# Fitting a minibinder to a bacterial HEAT repeat protein

The target is a HEAT repeat domain-containing protein from *Chromobacterium vaccinii*, and the sequence used here may represent a single domain of it.

Target sequence: MQFLPEENYSKEEAKVISKSDDKLLICKMLTSLSNIDDFEWTQSFLLTHIGDEDLDINRCAIYGLAGVARNFGKIDKMKFQQAVLDIPAKHAEELEGVIQDALDDFAIYTQHGRLG

Starting minibinder, 68 residues: MKREEVIEFLEKARKRAIKRASWYYDLVVNNGGEFDDKELELLSFMFELFIKFFLPRSERLIKKLEEE

Predicted starting complex, target first:
């Protein structure tokens, strides 16, 4: 599987981009962040964006965490579910599907009962 | 997780991904004239993300399981 065009963002670049007004760039950064070889930092950074005021940023942070599960083979599901509670109530219904898609990725890519 | 549970899980994920991609396609195609260029670029990015990230993953995993 080919993830969207991969960008190499450093931790410092991610912090700067996250504060910008460029929503598309923020979303591209969040969804590619799992390329940083630091599980704890990357997971923590993405978790802080799940509760953003912006629906698109919520969505992209959740996608980024699915990428963490894929790339690292692990994820803190409890922290994910706790962070989901911070999602603005007005976004909750629209994000239900993408949240479930991420949970499915967590089950598939981090389970010890892998087939094969 | 048992094999049958994994298969069911993957099938549900695949169906949701296809439904979401169809929804996104309908939004862009039917409402493209109502979005400015930046909004279209963002929607196109979200469409590509869904198509490239979730759909092929589910299909590949299901095919691998079926080969056993």
């Amino acid at each position: 599987m080919q993830f969207l065009p991969e960008e190499n963002y450093s931790k410092e670049e991610a912090k700067v981009i996250s504060k910008s007004d460029d929503k598309l760039l923020i979303c591209k950064m969040l969804t590619s962040l799992s390329n940083i070889d630091d599980f704890e930092w990357t997971q923590s950074f993405l978790l802080t964006h799940i509760g953003d005021e912006d629906l698109d940023i919520n969505r992209c942070a959740i996608y980024g965490l699915a990428g963490v599960a894929r790339n690292f083979g692990k994820i803190d599901k409890m922290k994910f579910q706790q962070a989901v509670l911070d999602i603005p109530a007005k976004h909750a219904e629209e994000l239900e599907g993408v949240i479930q898609d991420a949970l499915d990725d967590f089950a598939i890519y981090t389970q010890h009962g892998r087939l094969g | 997780m048992k094999r049958e549970e994994v298969i069911e899980f993957l099938e549900k994920a695949r169906k949701r991904a296809i439904k979401r991609a169809s929804w996104y396609y309908d939004l862009v195609v039917n409402n493209g004239g109502e979005f400015d260029d930046k909004e279209l670029e963002l929607l196109s990015f979200m469409f590509e993300l869904f198509i490239k990230f979730f759909l092929p993953r589910s299909e590949r995993l299901i095919k691998k399981l079926e080969e056993e």

The site is mostly helical. It runs from the target's L24, C27 and T31, past Y63, A66 and G67, to an acidic patch (D101, D104, D105) beside I108 and Y109. The binder meets it with two helices, and its second helix supplies most of the contacts.

All structures and outcomes here come from computation, not measurement. Each variant carries substitutions in the binder and is compared with the current lead, initially the starting design.

## 1. L49->A/F54->L/R57->K

In the binder's second helix, L49 rests against the target's L4, T31 and Y63, F54 touches target D101, and R57 forms a salt bridge with target D105.

The combination is predicted to be neutral. A49 reaches only Y63 and L54 has no stable contact, while K57 keeps the salt bridge and adds contacts with target I108 and the D101 backbone. Large side chains at 49 and 54 may be dispensable, or K57 may compensate.

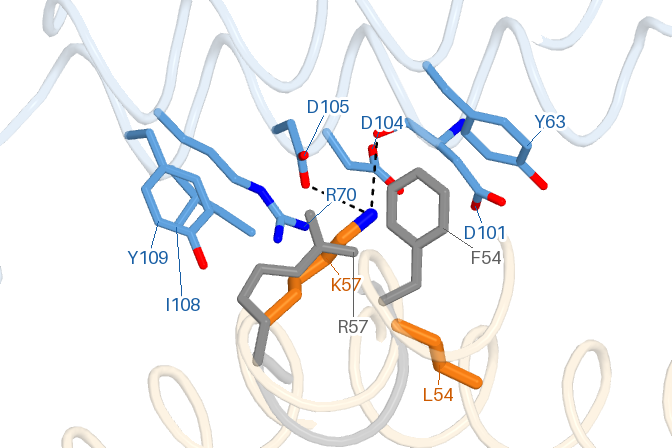
R57->K and F54->L near target D101, D105 and I108, with old side chains in gray, new ones in orange and target residues in blue. Only one of the repeated predictions is pictured each time, with dashes for its possible hydrogen bonds; the text goes by what most predictions agree on, which may be fewer bonds.

## 2. R16->L/R20->L/R60->L

Binder R16, in the first helix, pairs with the target's D101 and D104 and leans on Q100. Binder R20 sits near the target's similarly charged R59, and binder R60 grazes target Y109.

This variant is inferior by the score, and it cannot be placed reliably on the target. Stripping positive charge from a face that meets aspartates is a plausible cause.

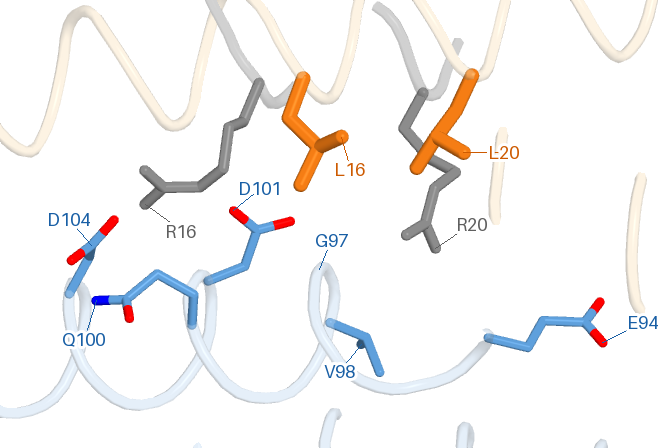
R16->L and R20->L, overlaid on the earlier pose, near target Q100, D101 and D104.

## 3. R16->H/L49->F/F53->I

Alongside R16 and L49, this variant changes binder F53, which lies across the target's Y63, A66, G67 and R70.

The changes are predicted to diminish binding, and no dependable pose emerges. Histidine is shorter than arginine and mostly uncharged, and isoleucine lacks a broad ring, so either could be responsible, as could the added bulk at 49.

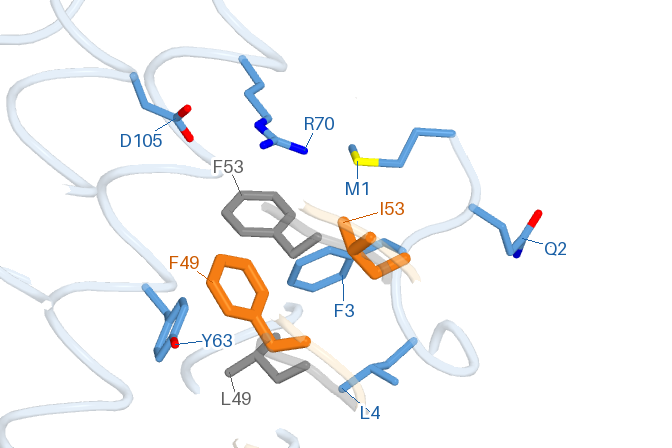
F53->I and L49->F, overlaid on the earlier pose, near target L4, Y63 and R70.

## 4. L42->F/L49->H

Binder L42 nestles against the target's K23, L24 and D56, two helical turns from where L49 meets T31 and Y63.

The score is about level, so the lead stays. The binder docks differently, however: F42 meets target T31, S32 and N35, and H49 meets R70 and hydrogen-bonds to Y109. The tie therefore says little about how these rings would suit the original pose.

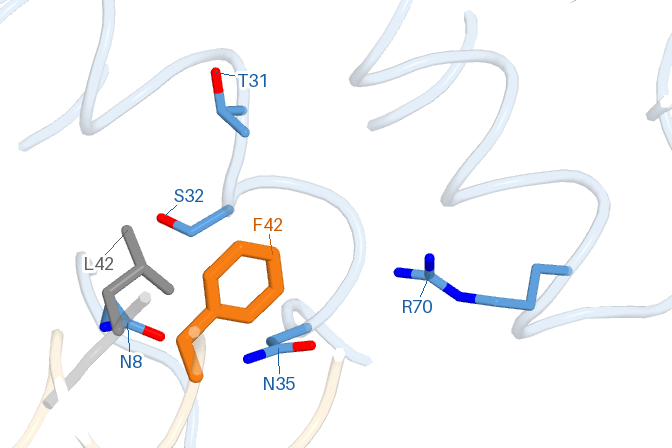
L42->F near target T31, S32 and N35, with the old binder overlaid on the new pose.

## 5. V6->E/M46->R/R57->K

Binder V6 has no lasting target contact, M46 touches the target's C27, D56 and C60, and R57 pairs with target D105.

The predicted effect is neutral, and nothing is carried forward. E6 stays clear of the target, while R46 lies against target R59 despite their matching charges. K57 again holds D105, suggesting that either positive side chain can serve there.

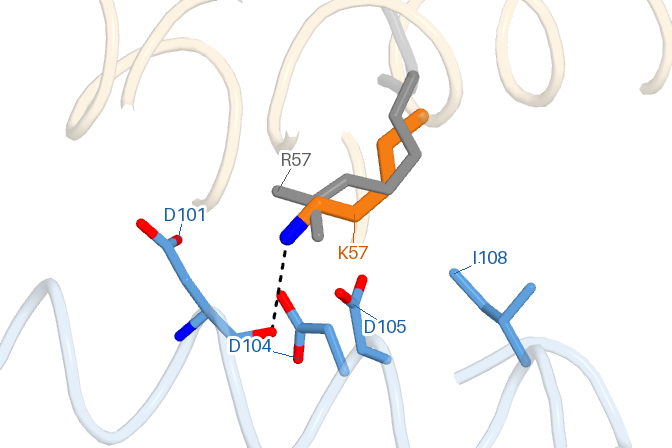
R57->K near target D101, D105 and I108, with the old binder overlaid on the new pose.

## 6. A13->N/F45->S/L49->S

Binder A13 makes no consistent contact. F45 covers the target's L24, C27 and K28, next to L49 on T31 and Y63.

Together these are predicted to be deleterious, leaving no trustworthy pose. Two small polar serines probably remove too much hydrophobic surface, although asparagine could also unsettle the first helix.

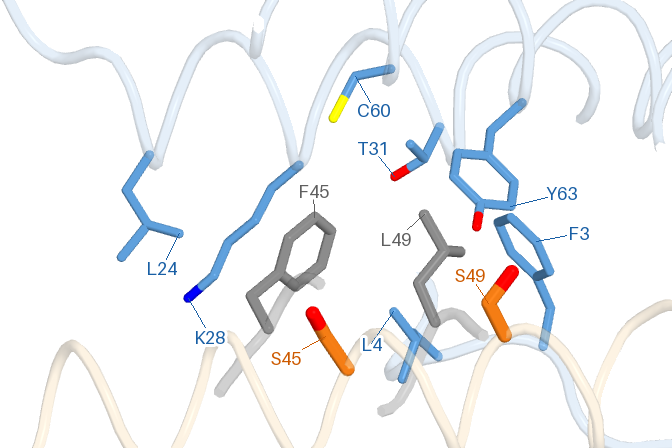
F45->S and L49->S, overlaid on the earlier pose, near target L24, K28, T31 and Y63.

## 7. F9->M/F50->P

Binder F9, in the first helix, sits on the target's D104 and A107. Binder F50 only skims target Y63 and D101.

The pair is predicted to boost binding greatly and becomes the current lead. M9 touches D104 and I108, P50 just brushes Y63, and binder K38 gains a salt bridge with target D22. Flexible methionine may fit better, or replacing the ring at 50 may let the helix settle, but the contacts do not clearly explain so large a gain.

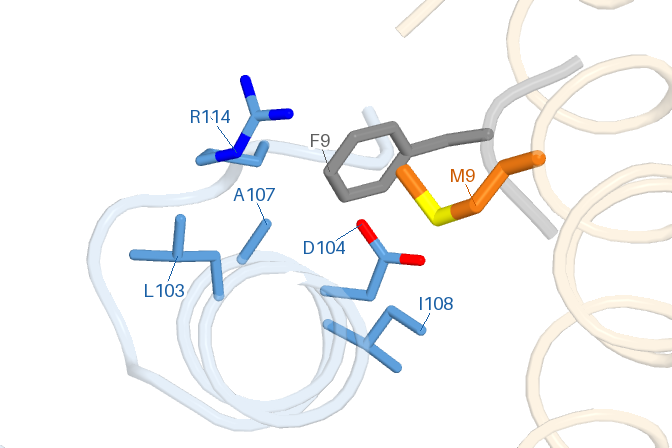
F9->M near target D104, A107 and I108.

## 8. L49->V/P50->S/P56->G

In the new lead, L49 contacts the target's T31 and Y63, and P50 grazes Y63. Binder P56 touches target F3, and its backbone hydrogen-bonds to target Y109.

This variant is superior by the score, and all three substitutions are carried forward. V49 and S50 keep their predecessors' contacts, G56 retains the hydrogen bond, and binder L42 now reaches target C27. Prolines interrupt helical hydrogen bonding, so removing them may relieve strain.

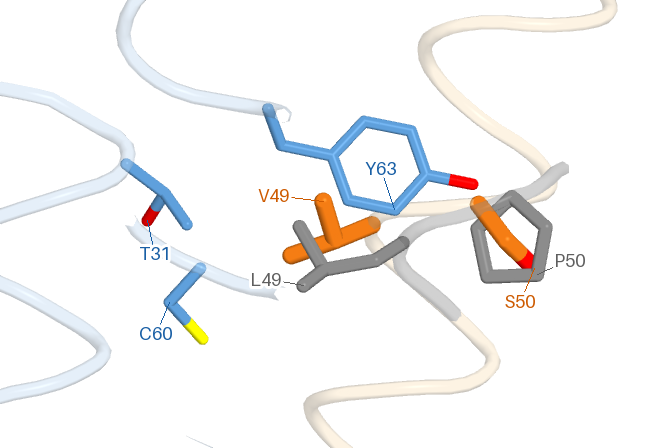
L49->V and P50->S near target T31, C60 and Y63.

## 9. M1->Q/F53->Y/L61->S

The binder's terminal M1 brushes target Q111, F53 covers target Y63, A66 and G67, and L61 rests on target I108.

Predicted binding drops sharply. Y53 keeps the ring contacts and adds a hydrogen bond to the Y63 backbone, while S61 hardly reaches I108 and Q1 makes no steady contact. Lost hydrophobic cover on I108, or the cost of burying a hydroxyl, may outweigh the new bond.

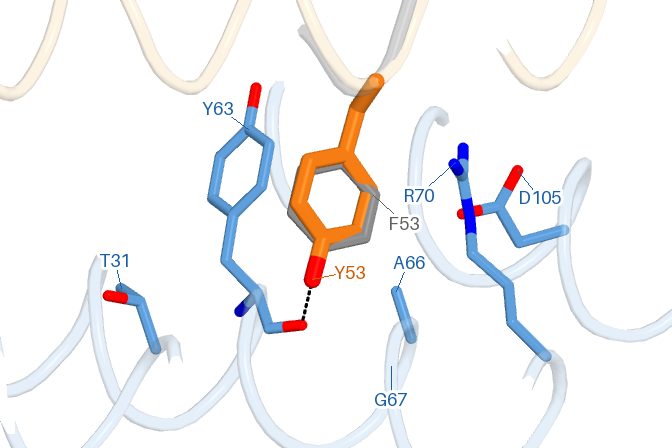
F53->Y near target Y63, A66, G67 and R70.

## 10. R20->Y/K64->T

Binder R20 now forms a salt bridge with target D101, while K64 lightly touches target I108.

The result is inferior by the score. Neither new residue holds a target contact, and binder R16 loses target Q100 and its salt bridge to D104, which binder K12 picks up. R20 may help to position the first helix over the acidic patch.

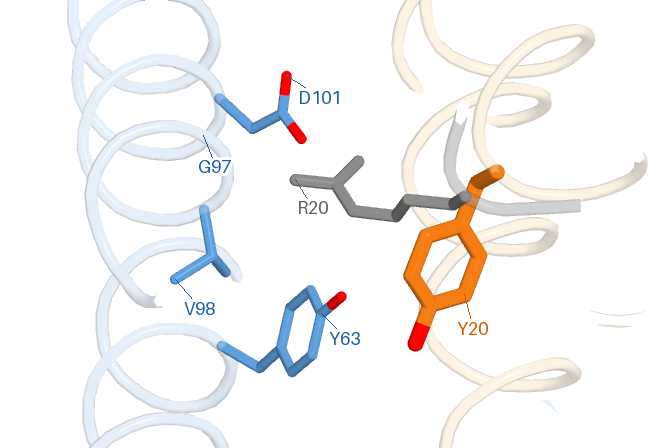
R20->Y near target G97, V98 and D101.

## 11. L42->I/F45->L/K52->A

Binder L42 contacts the target's K23, L24, C27 and D56. F45 spans target L4, L24, C27, K28 and T31, and K52 touches target F3.

These substitutions are predicted to diminish binding. A52 still reaches F3 and adds L4, but I42 loses C27, and L45 keeps only C27 and K28. Thinner packing at this end of the site is the likely cost.

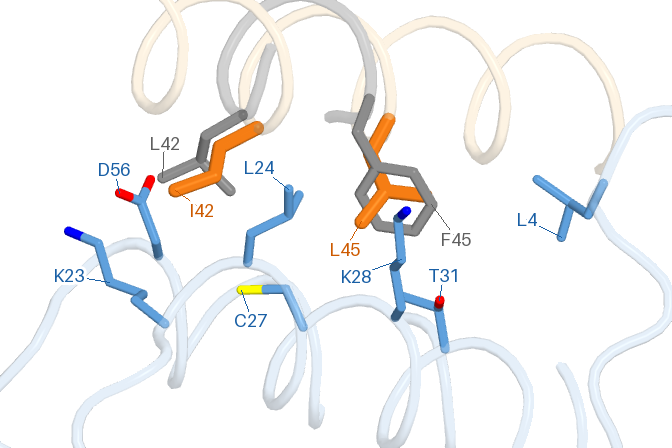
F45->L and L42->I near target L24, C27, K28 and T31.

## 12. L42->M/S44->T/K64->M

Binder L42 occupies its spot by target L24 and C27, S44 has no regular target partner, and K64 grazes target I108.

The set is predicted to be beneficial, giving a new current lead. M42 keeps leucine's partners, T44 remains off the interface, and M64 lies against H112 in a target loop. That added contact may extend the interface, though its contribution is not isolated.

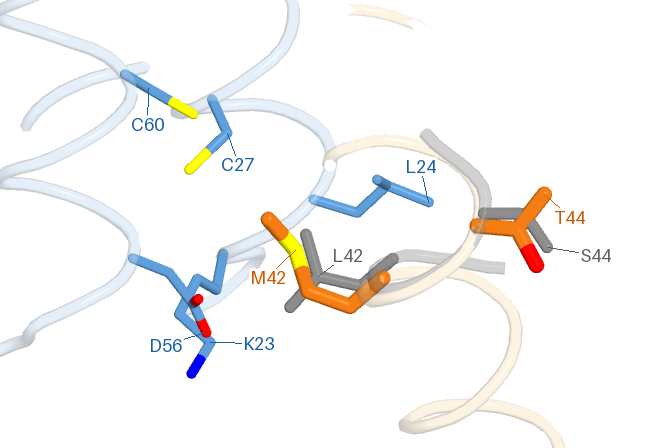
L42->M and S44->T, with target K23, L24, C27 and D56.

## 13. M42->L/R60->M

Binder M42, on target K23, L24, C27 and D56, reverts to leucine. Binder R60 lies along target I108 and Y109.

The prediction is neutral, so the lead is unchanged. Both replacements keep the same partners. This suggests that position 60 contributes more through packing than charge, and that methionine at 42 was not the main source of the previous gain.

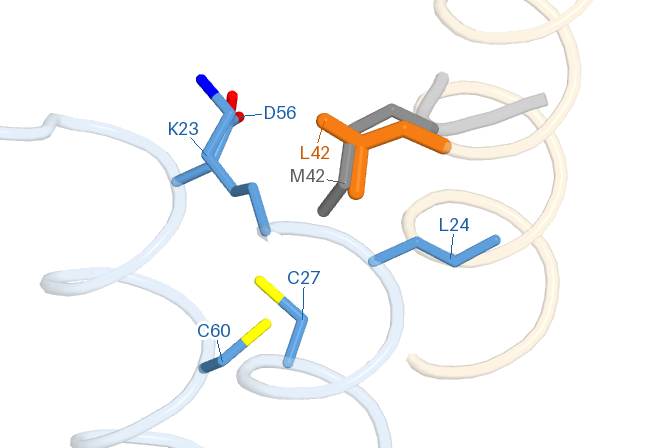
M42->L near target K23, L24, C27 and D56.

## 14. M1->F/F45->L/F53->I

Binder M1 skims target A107. F45 covers target L24, C27, K28 and T31, while F53 covers target Y63, A66, G67 and R70 and makes a backbone hydrogen bond with R70.

By the score, the variant is inferior. F1 gains target A107, I108 and Q111, but L45 loses L24 and T31, and I53 retains only Y63. New contacts at the terminus apparently cannot make up for the two central rings.

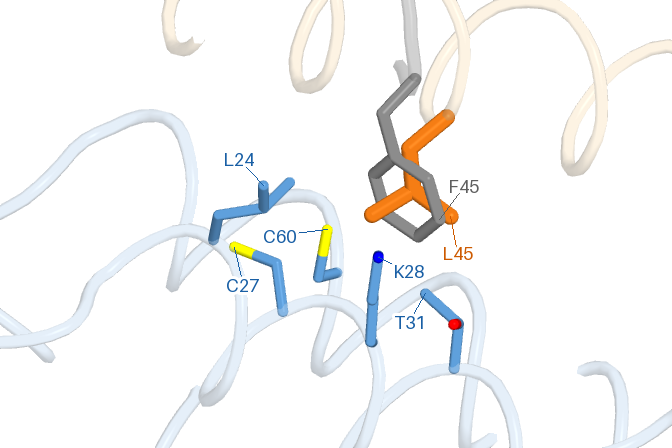
F45->L near target L24, C27, K28 and T31.

## 15. M1->Y/M9->K/E41->M

Binder M1 is barely in touch with target A107, M9 sits on target D104 and I108, and E41 leans on target L24.

This combination is predicted to be strongly deleterious. Y1 makes a backbone hydrogen bond with target R114 and M41 keeps L24, but K9 has no stable contact despite the nearby aspartate. Binder F53 also loses target R70. Position 9 may need hydrophobic packing more than a complementary charge.

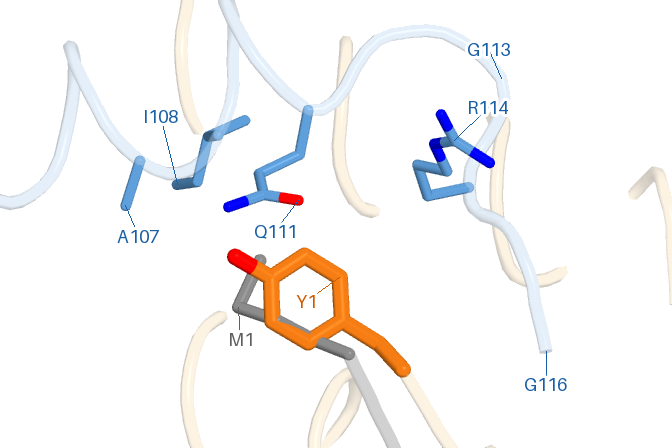
M1->Y near target A107, Q111 and R114.

## 16. E41->R/R60->L

Binder E41 touches target L24, and R60 touches target I108 and Y109.

The pair is predicted to diminish binding. L60 keeps both partners and adds target L115, whereas R41 only grazes L24. Since methionine was tolerated at 60, suspicion falls on putting a positive charge near the target's K23 and K28, though leucine at 60 cannot be cleared.

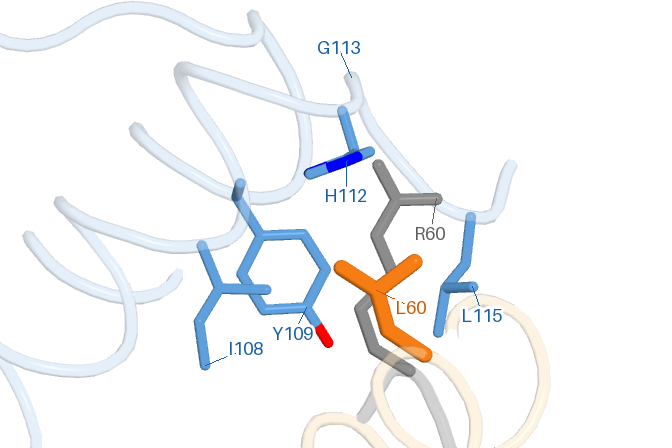
R60->L near target I108, Y109 and L115.

## 17. F45->L/F53->V/E68->K

Binder F45 and F53 cover the patches around target C27 and Y63, respectively, while terminal E68 has no steady partner.

The lead remains superior by the score. L45 holds only target C27 and K28, V53 only Y63, and K68 nothing. Binder R16 and R20 also lose salt bridges to target D104 and D101, respectively, so shrinking the rings may disturb how both helices sit.

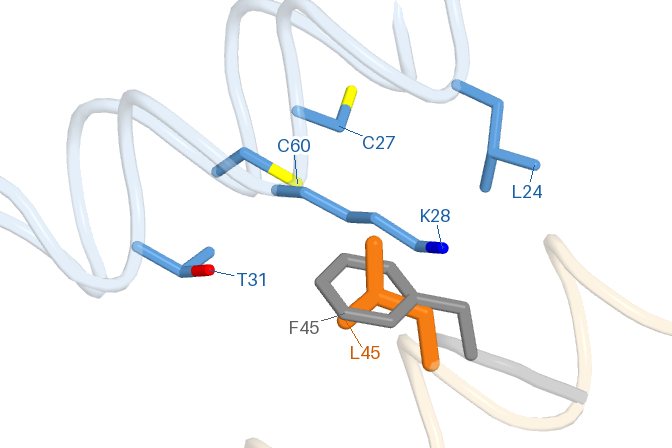
F45->L beside target L24, C27, K28 and T31.

## 18. R20->M/M42->Y

Binder R20 pairs with target D101, and M42 fits against target K23, L24, C27 and D56.

The predicted effect is deleterious. Y42 gives up K23 but hydrogen-bonds to target D56 and R59. M20 makes no lasting contact, and binder R16 loses target Q100 and its salt bridge to D104. The same losses accompanied R20->Y, which points toward the missing arginine without ruling out a cost from Y42.

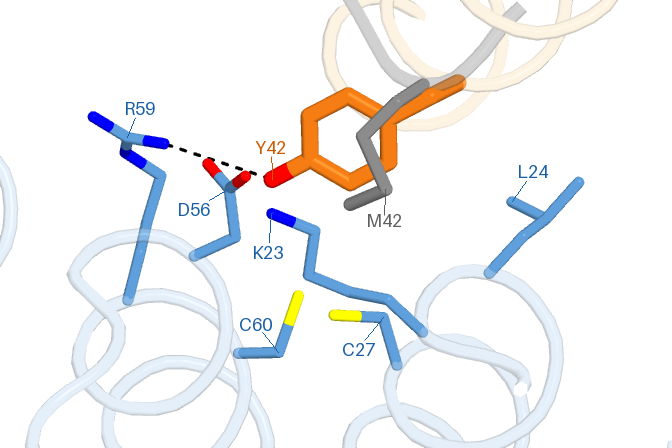
M42->Y near target L24, C27, D56 and R59.

## The resulting design

The best design overall is variant 12, which differs from the start by F9->M/L42->M/S44->T/L49->V/F50->S/P56->G/K64->M. It is far superior to the start by the score, and its interface is predicted with confidence.

Final sequence: MKREEVIEMLEKARKRAIKRASWYYDLVVNNGGEFDDKELEMLTFMFEVSIKFFLGRSERLIKMLEEE

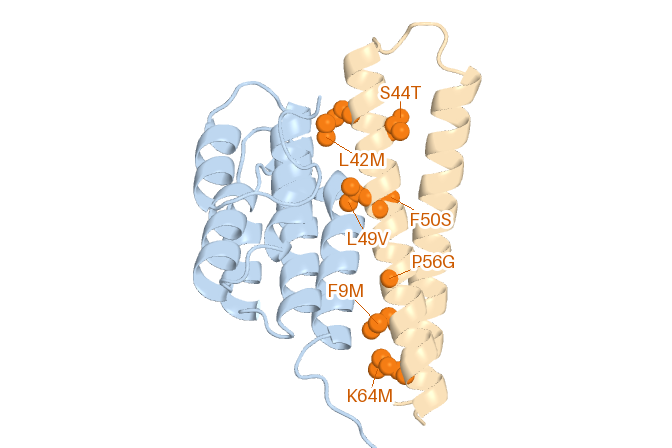
The final complex, with the target in pale blue, the binder in pale orange and side chains that differ from the start as orange spheres.

## What this target wants from a binder

The predictions favor a hydrophobic stripe along the binder's second helix. Phenylalanine at 45 covers target L24 through T31, and phenylalanine at 53 covers target Y63 through R70. Around them, methionine or leucine suits 42, and the compact V49 and S50 sit against target Y63. Binder L61 and a long side chain at 60, arginine or methionine, cover target I108, while M64 reaches target H112.

At the target's acidic patch, the models favor arginines at binder positions 16 and 20 and a positive residue at 57 facing D105. Nearby position 9 appears to prefer methionine on target D104 and I108.

The changes to avoid, going by these predictions, are replacing either central phenylalanine, removing the first helix's interface arginines, and placing lysine at 9, arginine at 41 or serine at 61. Each appeared only alongside other substitutions, so the individual blame is inferred. Extra hydrogen bonds or terminal contacts did not rescue variants that gave up this packing and charge pairing.